Researcher: A leucine approached by both a helix and a strand of the binder marks this site on a YbbR-like domain-containing protein. The binder is a 68-residue minibinder.

The target sequence is MEKIRKPLLNNWYLKIFALFVAFLLWLNLNYFERAKFELVIPVEVINLPENYKVERIYPNKVNVSVEGNIKNLSRLKLSKIKAFCDASNVKIGENELPVIVQSKEKSLTIKKVEPSYIKVYIKH

The starting binder is SNPDEKADALVSATLSKVIPRALKKFRADPNAKQILIKLEYDADTGKLELDVYLVTDDGLVPVEHVVA

Folding the sequences together gives this model.
Amino acid sequence: MEKIRKPLLNNWYLKIFALFVAFLLWLNLNYFERAKFELVIPVEVINLPENYKVERIYPNKVNVSVEGNIKNLSRLKLSKIKAFCDASNVKIGENELPVIVQSKEKSLTIKKVEPSYIKVYIKH
Amino acid sequence: SNPDEKADALVSATLSKVIPRALKKFRADPNAKQILIKLEYDADTGKLELDVYLVTDDGLVPVEHVVA
Repeated sequence: MEKIRKPLLNNWYLKIFALFVAFLLWLNLNYFERAKFELVIPVEVINLPENYKVERIYPNKVNVSVEGNIKNLSRLKLSKIKAFCDASNVKIGENELPVIVQSKEKSLTIKKVEPSYIKVYIKH
Repeated sequence: SNPDEKADALVSATLSKVIPRALKKFRADPNAKQILIKLEYDADTGKLELDVYLVTDDGLVPVEHVVA
């Protein structure tokens, strides 16, 4: 007559379950160590037509919010995050242009750019 | 020297010193929900300004301020 081993298997599965729960808790603690960076970076004007000059950029810096694991943020390379606006279709006087942020840091997520539009004043 | 490499090195060195201190304060504060790091590098002066806050339900709690 076969012995039923369900109680022994349940005890063994309870030990495995406890290890799994401990691992999930460990993962959850590491998730809470995420950080938000707010970077203040200058806006670059690109594709400016040859006869035009930038008189003023307002604002000339933008706040870029990035998010990631705090350990990855300690290795942040500021040079890999750029903010610019495309001046290819500007006219003399005031132009309102969207700010484009590009990041070569794949471990970080761009969350927000503030302001998302800036004023570029163009003259001859 | 490469200005981008100098900026990246200064940012990395400063963050490596500040982040462990900020994490210690974050883990010690039961009200802290997140760490916020504000960073500005001025290429003309070569200065880095870094502010670290703990995000709580009551607002931002400053925990570090570094000018390097």

How do they meet?

Modeller: That leucine is target L78. The binder's first strand pairs with the backbone of target K36, E38 and V40, while its first helix lies along target I70, S74, L78 and S79. All structures and outcomes here are computed, and none is confirmed by experiment. Each design modifies the template, meaning the best binder so far.

Researcher: Would D8Y be a step backward for this binder?

Modeller: Yes, predicted binding worsens sharply. Binder D8, in the first helix, rests against target K77 and hydrogen-bonds to S79 and the backbone of L78 and S79. A small carboxylate suits such backbone contacts, and a bulky tyrosine probably cannot reproduce them. This design has no reliable placement on the target.

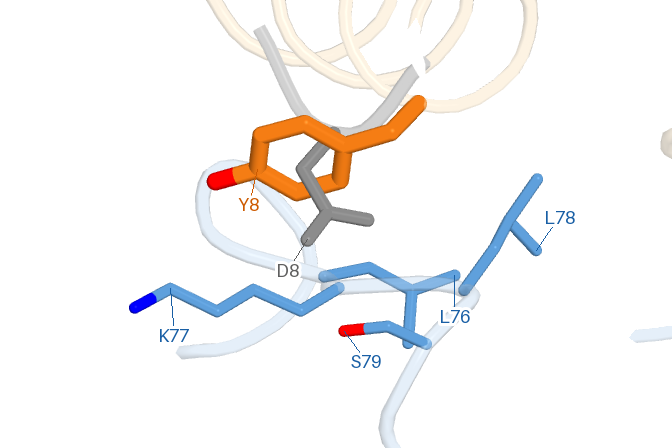
D8Y beside target L76, K77, L78 and S79, with the old side chain gray, the new one orange and target residues blue. Each close-up shows one of several predicted models, with close polar atoms joined by dashes; the text counts only contacts that most of the models share.

Researcher: What is the expected affinity change for the D8E design?

Modeller: A decrease is predicted. Glutamate keeps the charge but adds a methylene, and the binder's position becomes uncertain. The hydrogen bonds to target L78 and S79 seem to depend on aspartate's shorter reach.

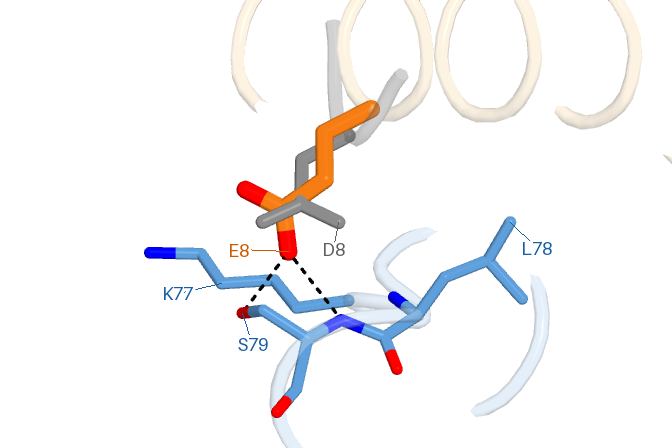
D8E with target K77, L78 and S79.

Researcher: Say whether L39R+E40Y raises binding.

Modeller: It doesn't; it lowers predicted binding. In the first strand, binder R39 still touches target L39 and L78 and adds F37, but loses the leucine's backbone bond to V40. Binder Y40 gives up the glutamate's contact with target V40 and its salt bridge to K61. That end of the pairing may loosen, though neither replacement can be blamed alone.

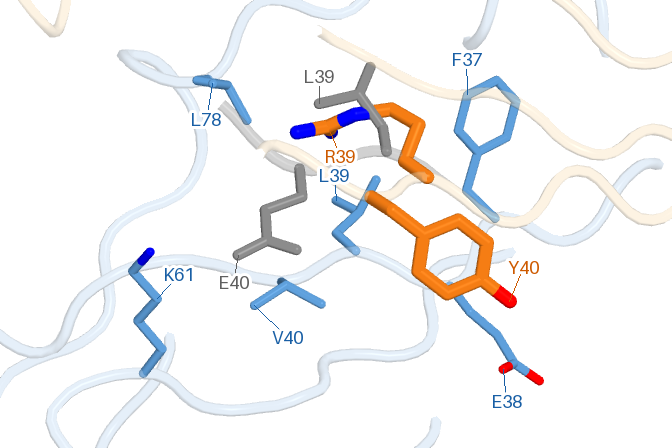
L39R+E40Y with target F37, E38, L39, V40, K61 and L78.

Researcher: Would K38H set the binder back?

Modeller: No, the prediction is more like standing still. Binder K38, in the first strand, forms a salt bridge with target E38. Histidine stays against that glutamate and hydrogen-bonds to it, apparently a fair exchange. The template keeps lysine.

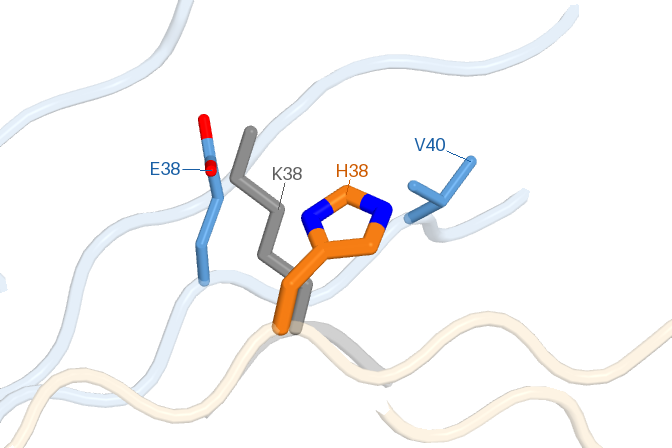
K38H near target E38 and V40.

Researcher: How is affinity expected to change with D8W+Q34W?

Modeller: A large drop is predicted. The replacements remove binder D8, with its bonds to target L78 and S79, and first-strand Q34, which hydrogen-bonds to target E67. No dependable complex emerges to show what the tryptophans do. The result fits the earlier losses at binder position 8, but Q34W's share is unknown.

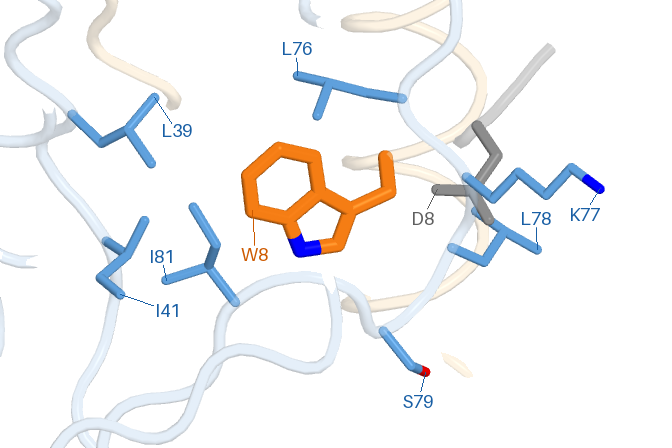
D8W among target L39, I41, K77, L78, S79 and I81.

Researcher: Does S12V raise binding?

Modeller: It doesn't; modelled binding falls. Binder S12, in the first helix, only grazes target S74, whereas valine leans on target R75. An added contact need not be a gain: a branched, nonpolar side chain may suit this polar spot, and the helix itself, less well.

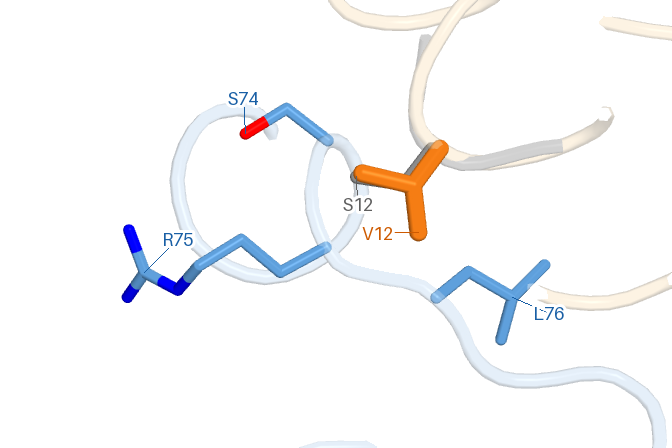
S12V beside target S74, R75 and L76.

Researcher: Would A68V be a step backward?

Modeller: No, computed binding stays about level. This is the binder's last residue, on its third strand, and neither alanine nor valine keeps in contact with the target, so the added bulk presumably has nothing to act on.

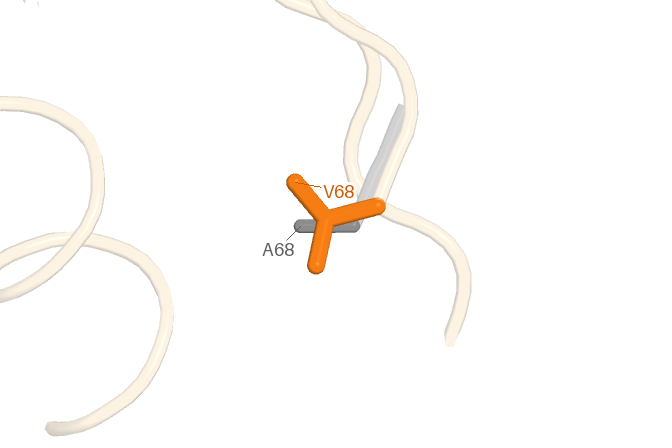
A68V, with no target residue close enough to draw.

Researcher: What affinity change is expected for D8H?

Modeller: A large predicted decrease. Histidine puts a mostly neutral ring where the binder's carboxylate meets target L78 and S79, and the binder cannot be placed with confidence. As with tyrosine and glutamate, the likely cause is a poor match to those hydrogen bonds.

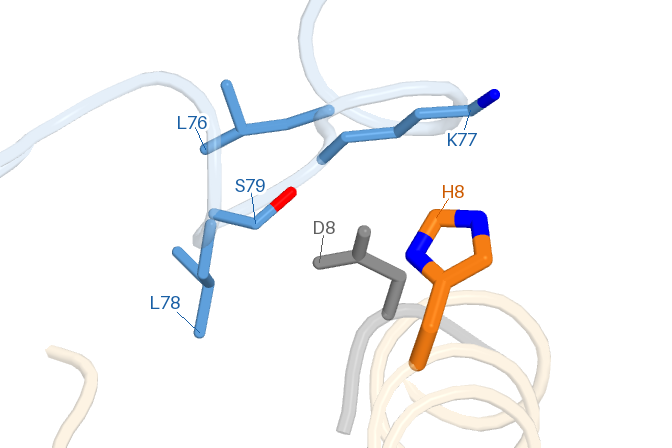
D8H with target L76, K77, L78 and S79.

Researcher: Say whether K38T+E40T strengthens binding.

Modeller: It doesn't; the prediction is weaker. Binder K38 and E40 form salt bridges with target E38 and K61, while the threonines scarcely reach target E38 and V40. Threonine generally favors strands, but that apparently cannot repay the combined loss of reach and charge.

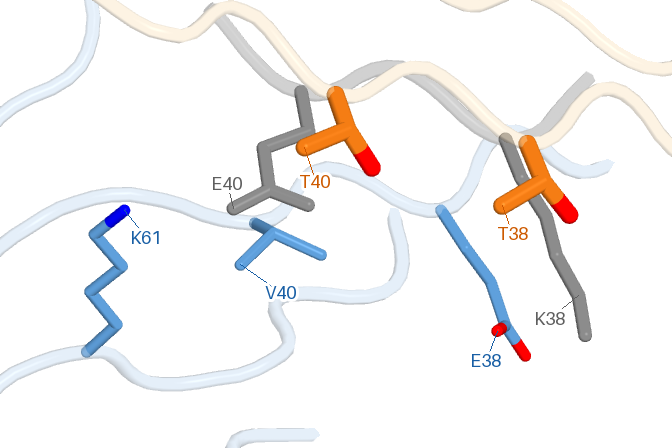
K38T+E40T opposite target E38, V40 and K61.

Researcher: Would the binder lose ground with D4T?

Modeller: Yes, predicted binding worsens. Early in the binder's first helix, both aspartate and threonine sit against target S79, so the contacts don't explain the loss. Removing a negative charge near target K82 may matter. The starting binder remains the template.

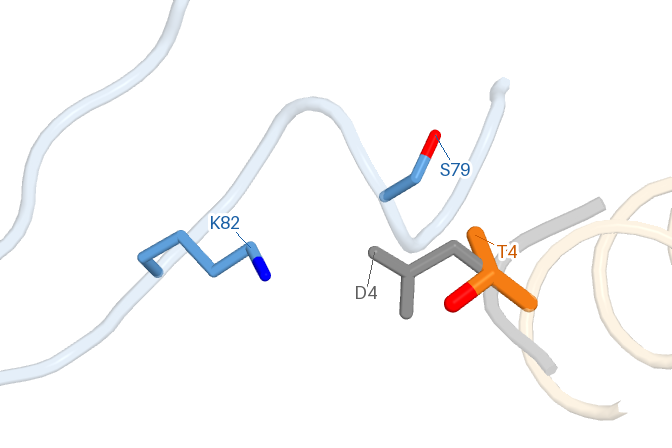
D4T near target S79 and K82.

Researcher: What is the expected affinity change for L15G?

Modeller: An increase is predicted, and this design becomes the template. Binder L15, in the first helix, presses on target F37 and S74, whereas glycine only skims L73 and S74. Around it, binder V11 gains target L76, binder S12 hydrogen-bonds to the backbone of target S74, and binder I19 trades target S74 for K71, although binder Y41 eases off target L78. Removing the side chain plausibly lets the helix settle into a better fit.

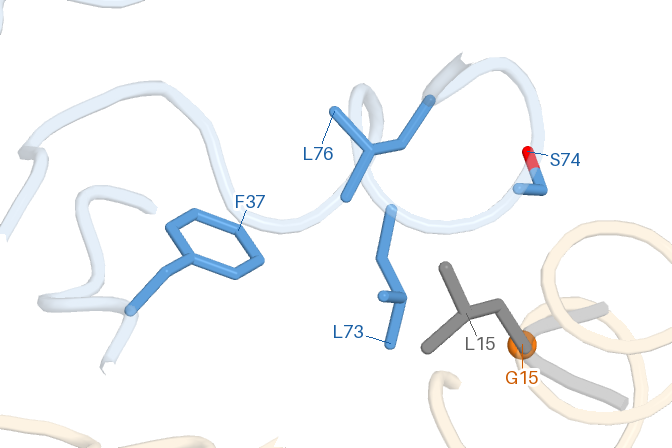
L15G with target F37, L73, S74 and L76.

Researcher: Say whether I19Y raises binding.

Modeller: It doesn't; computed binding is flat. Binder I19, in the same helix, lies against target I70, K71 and L73, and tyrosine retains only L73. Binder L23 and F26 pick up target L73 and I70, but other contacts go, including the hydrogen bond from binder S12. Gains and losses may cancel, and isoleucine stays.

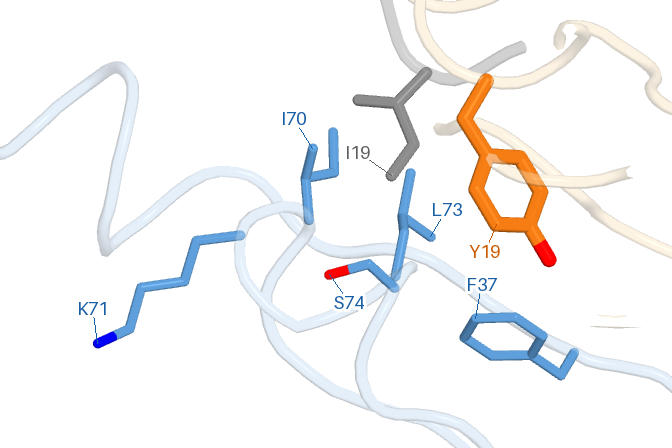
I19Y among target F37, I70, K71, L73 and S74.

Researcher: Would R27N be a step backward?

Modeller: No, closer to standing still in the prediction. Binder R27, late in the first helix, forms a salt bridge with target E33, while asparagine has no lasting partner. A bridge appears between binder K38 and target E38, so the lost one may be dispensable or offset. The template is unchanged.

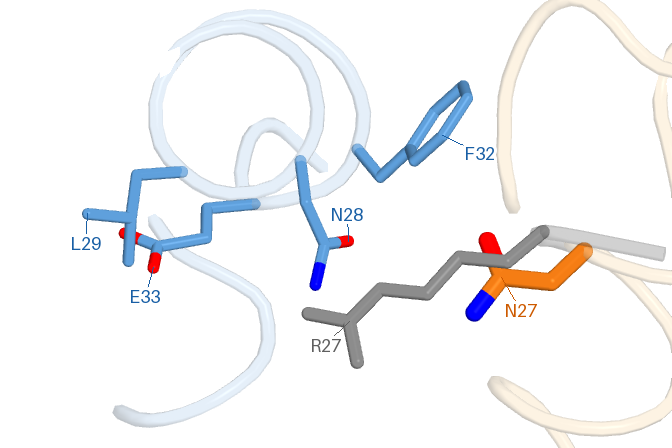
R27N near target N28, L29, F32 and E33.

Researcher: What is expected of affinity with V11Y+I35Y?

Modeller: A steep predicted fall. Binder V11 in the helix nestles against target L76 and L78, and binder I35 in the strand pairs with target K36 and touches I70. The tyrosines may be too large for these spots, but the new arrangement is uncertain and their effects cannot be separated.

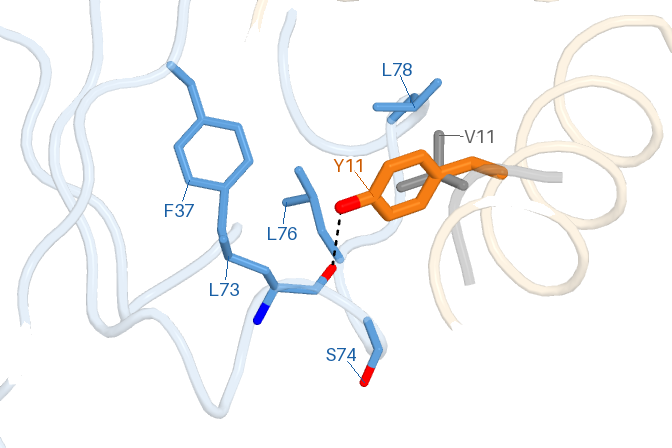
V11Y with target F37, L73, S74, L76 and L78.

Researcher: Does R27L+I35Q improve binding?

Modeller: It doesn't; predicted binding is far lower, with no trustworthy bound arrangement. The binder loses the charge that pairs with target E33, and a polar amide replaces the isoleucine against target I70. Since R27N is tolerated, I suspect I35Q, though no design isolates it.

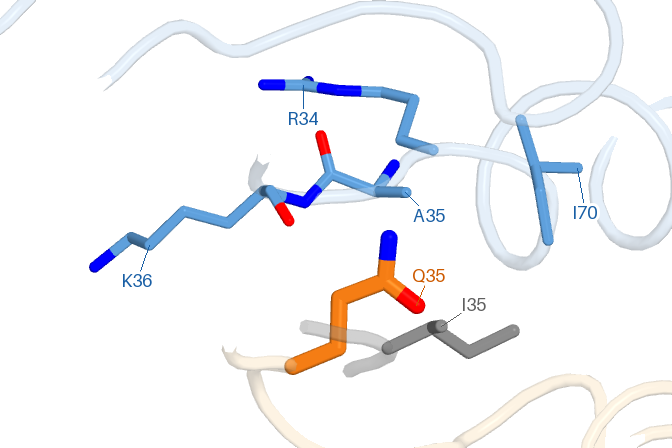
I35Q, laid onto the earlier design's pose, with target R34, A35, K36 and I70.

Researcher: Would S16K set this binder back?

Modeller: No, it is a predicted step forward, and it joins L15G in the template. Serine and lysine at this first-helix position both just brush target S74, so the contacts leave the gain unexplained. Lysine's greater preference for helices might help beside binder G15.

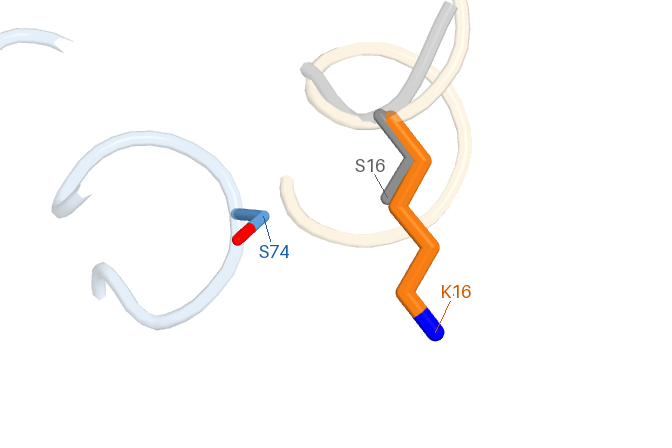
S16K beside target S74.

Researcher: What affinity change is expected for L39I?

Modeller: None to speak of in the prediction. Either side chain on the binder's strand touches target L39, and the backbone bonds to target E38 and V40 persist. Isoleucine lets go of target L73, but binder L50 in the second strand takes it up, perhaps compensating. The template keeps leucine.

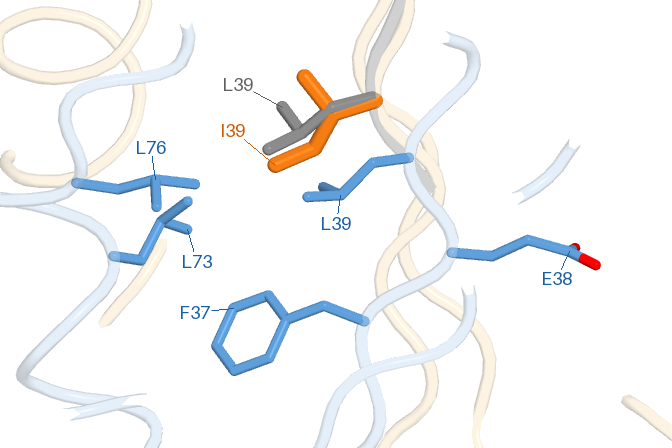
L39I among target F37, E38, L39, L73 and L76.

Researcher: Say whether Y41F+E64D raises binding.

Modeller: It does, as modelled, and both replacements enter the template. Binder position 41, in the first strand, makes only glancing contact with target L78, with or without its hydroxyl. Binder position 64, in the third strand, has no persistent target contact as either acid. The contacts don't account for the gain, and neither replacement can claim it alone.

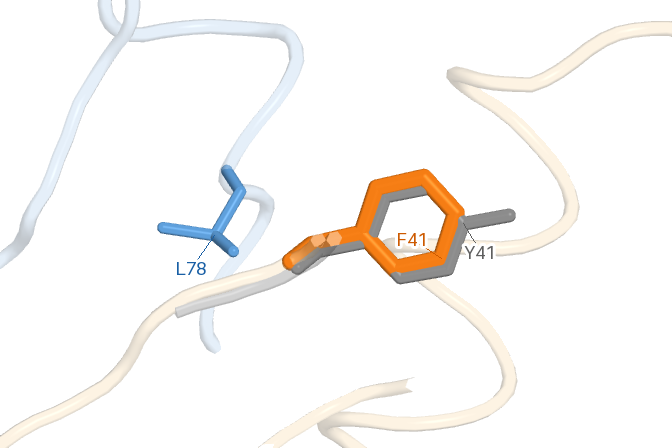
Y41F near target L78.

Researcher: Which design comes out best overall?

Modeller: The one carrying L15G+S16K+Y41F+E64D. Its predicted binding is far better than the starting binder's, and its interface is modelled with confidence.

Its sequence is SNPDEKADALVSATGKKVIPRALKKFRADPNAKQILIKLEFDADTGKLELDVYLVTDDGLVPVDHVVA

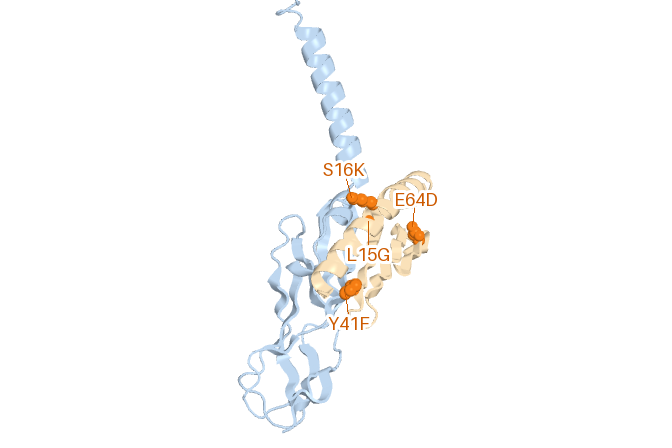
The whole final complex, with the target pale blue, the binder pale orange and side chains that differ from the start as orange spheres.

Researcher: What does this target want from a binder?

Modeller: The predictions favor aspartate at binder position 8, bonding to target L78 and S79. Even glutamate loses ground there, and designs with rings lose much more. Along the same helix, they prefer aspartate to threonine at 4, serine to valine at 12, glycine to leucine at 15 and lysine to serine at 16. Aliphatic binder residues V11, I19 and L23 cover the hydrophobic surface formed by target I70, L73, L76 and L78.

They also favor a strand in which binder positions 35, 37 and 39 pair with the backbone of target K36, E38 and V40 while turning aliphatic side chains toward target F37, L39, I70 and L73. Leucine or isoleucine serves at binder 39. On the strand's other face, lysine or histidine at binder 38 meets target E38, and glutamate at binder 40 meets target K61.

The remaining cautions come from paired replacements and are less certain. The predictions favor avoiding tyrosines at binder 11 and 35, keeping polar or charged side chains out of 35 and 39, and not shortening both 38 and 40 to threonine.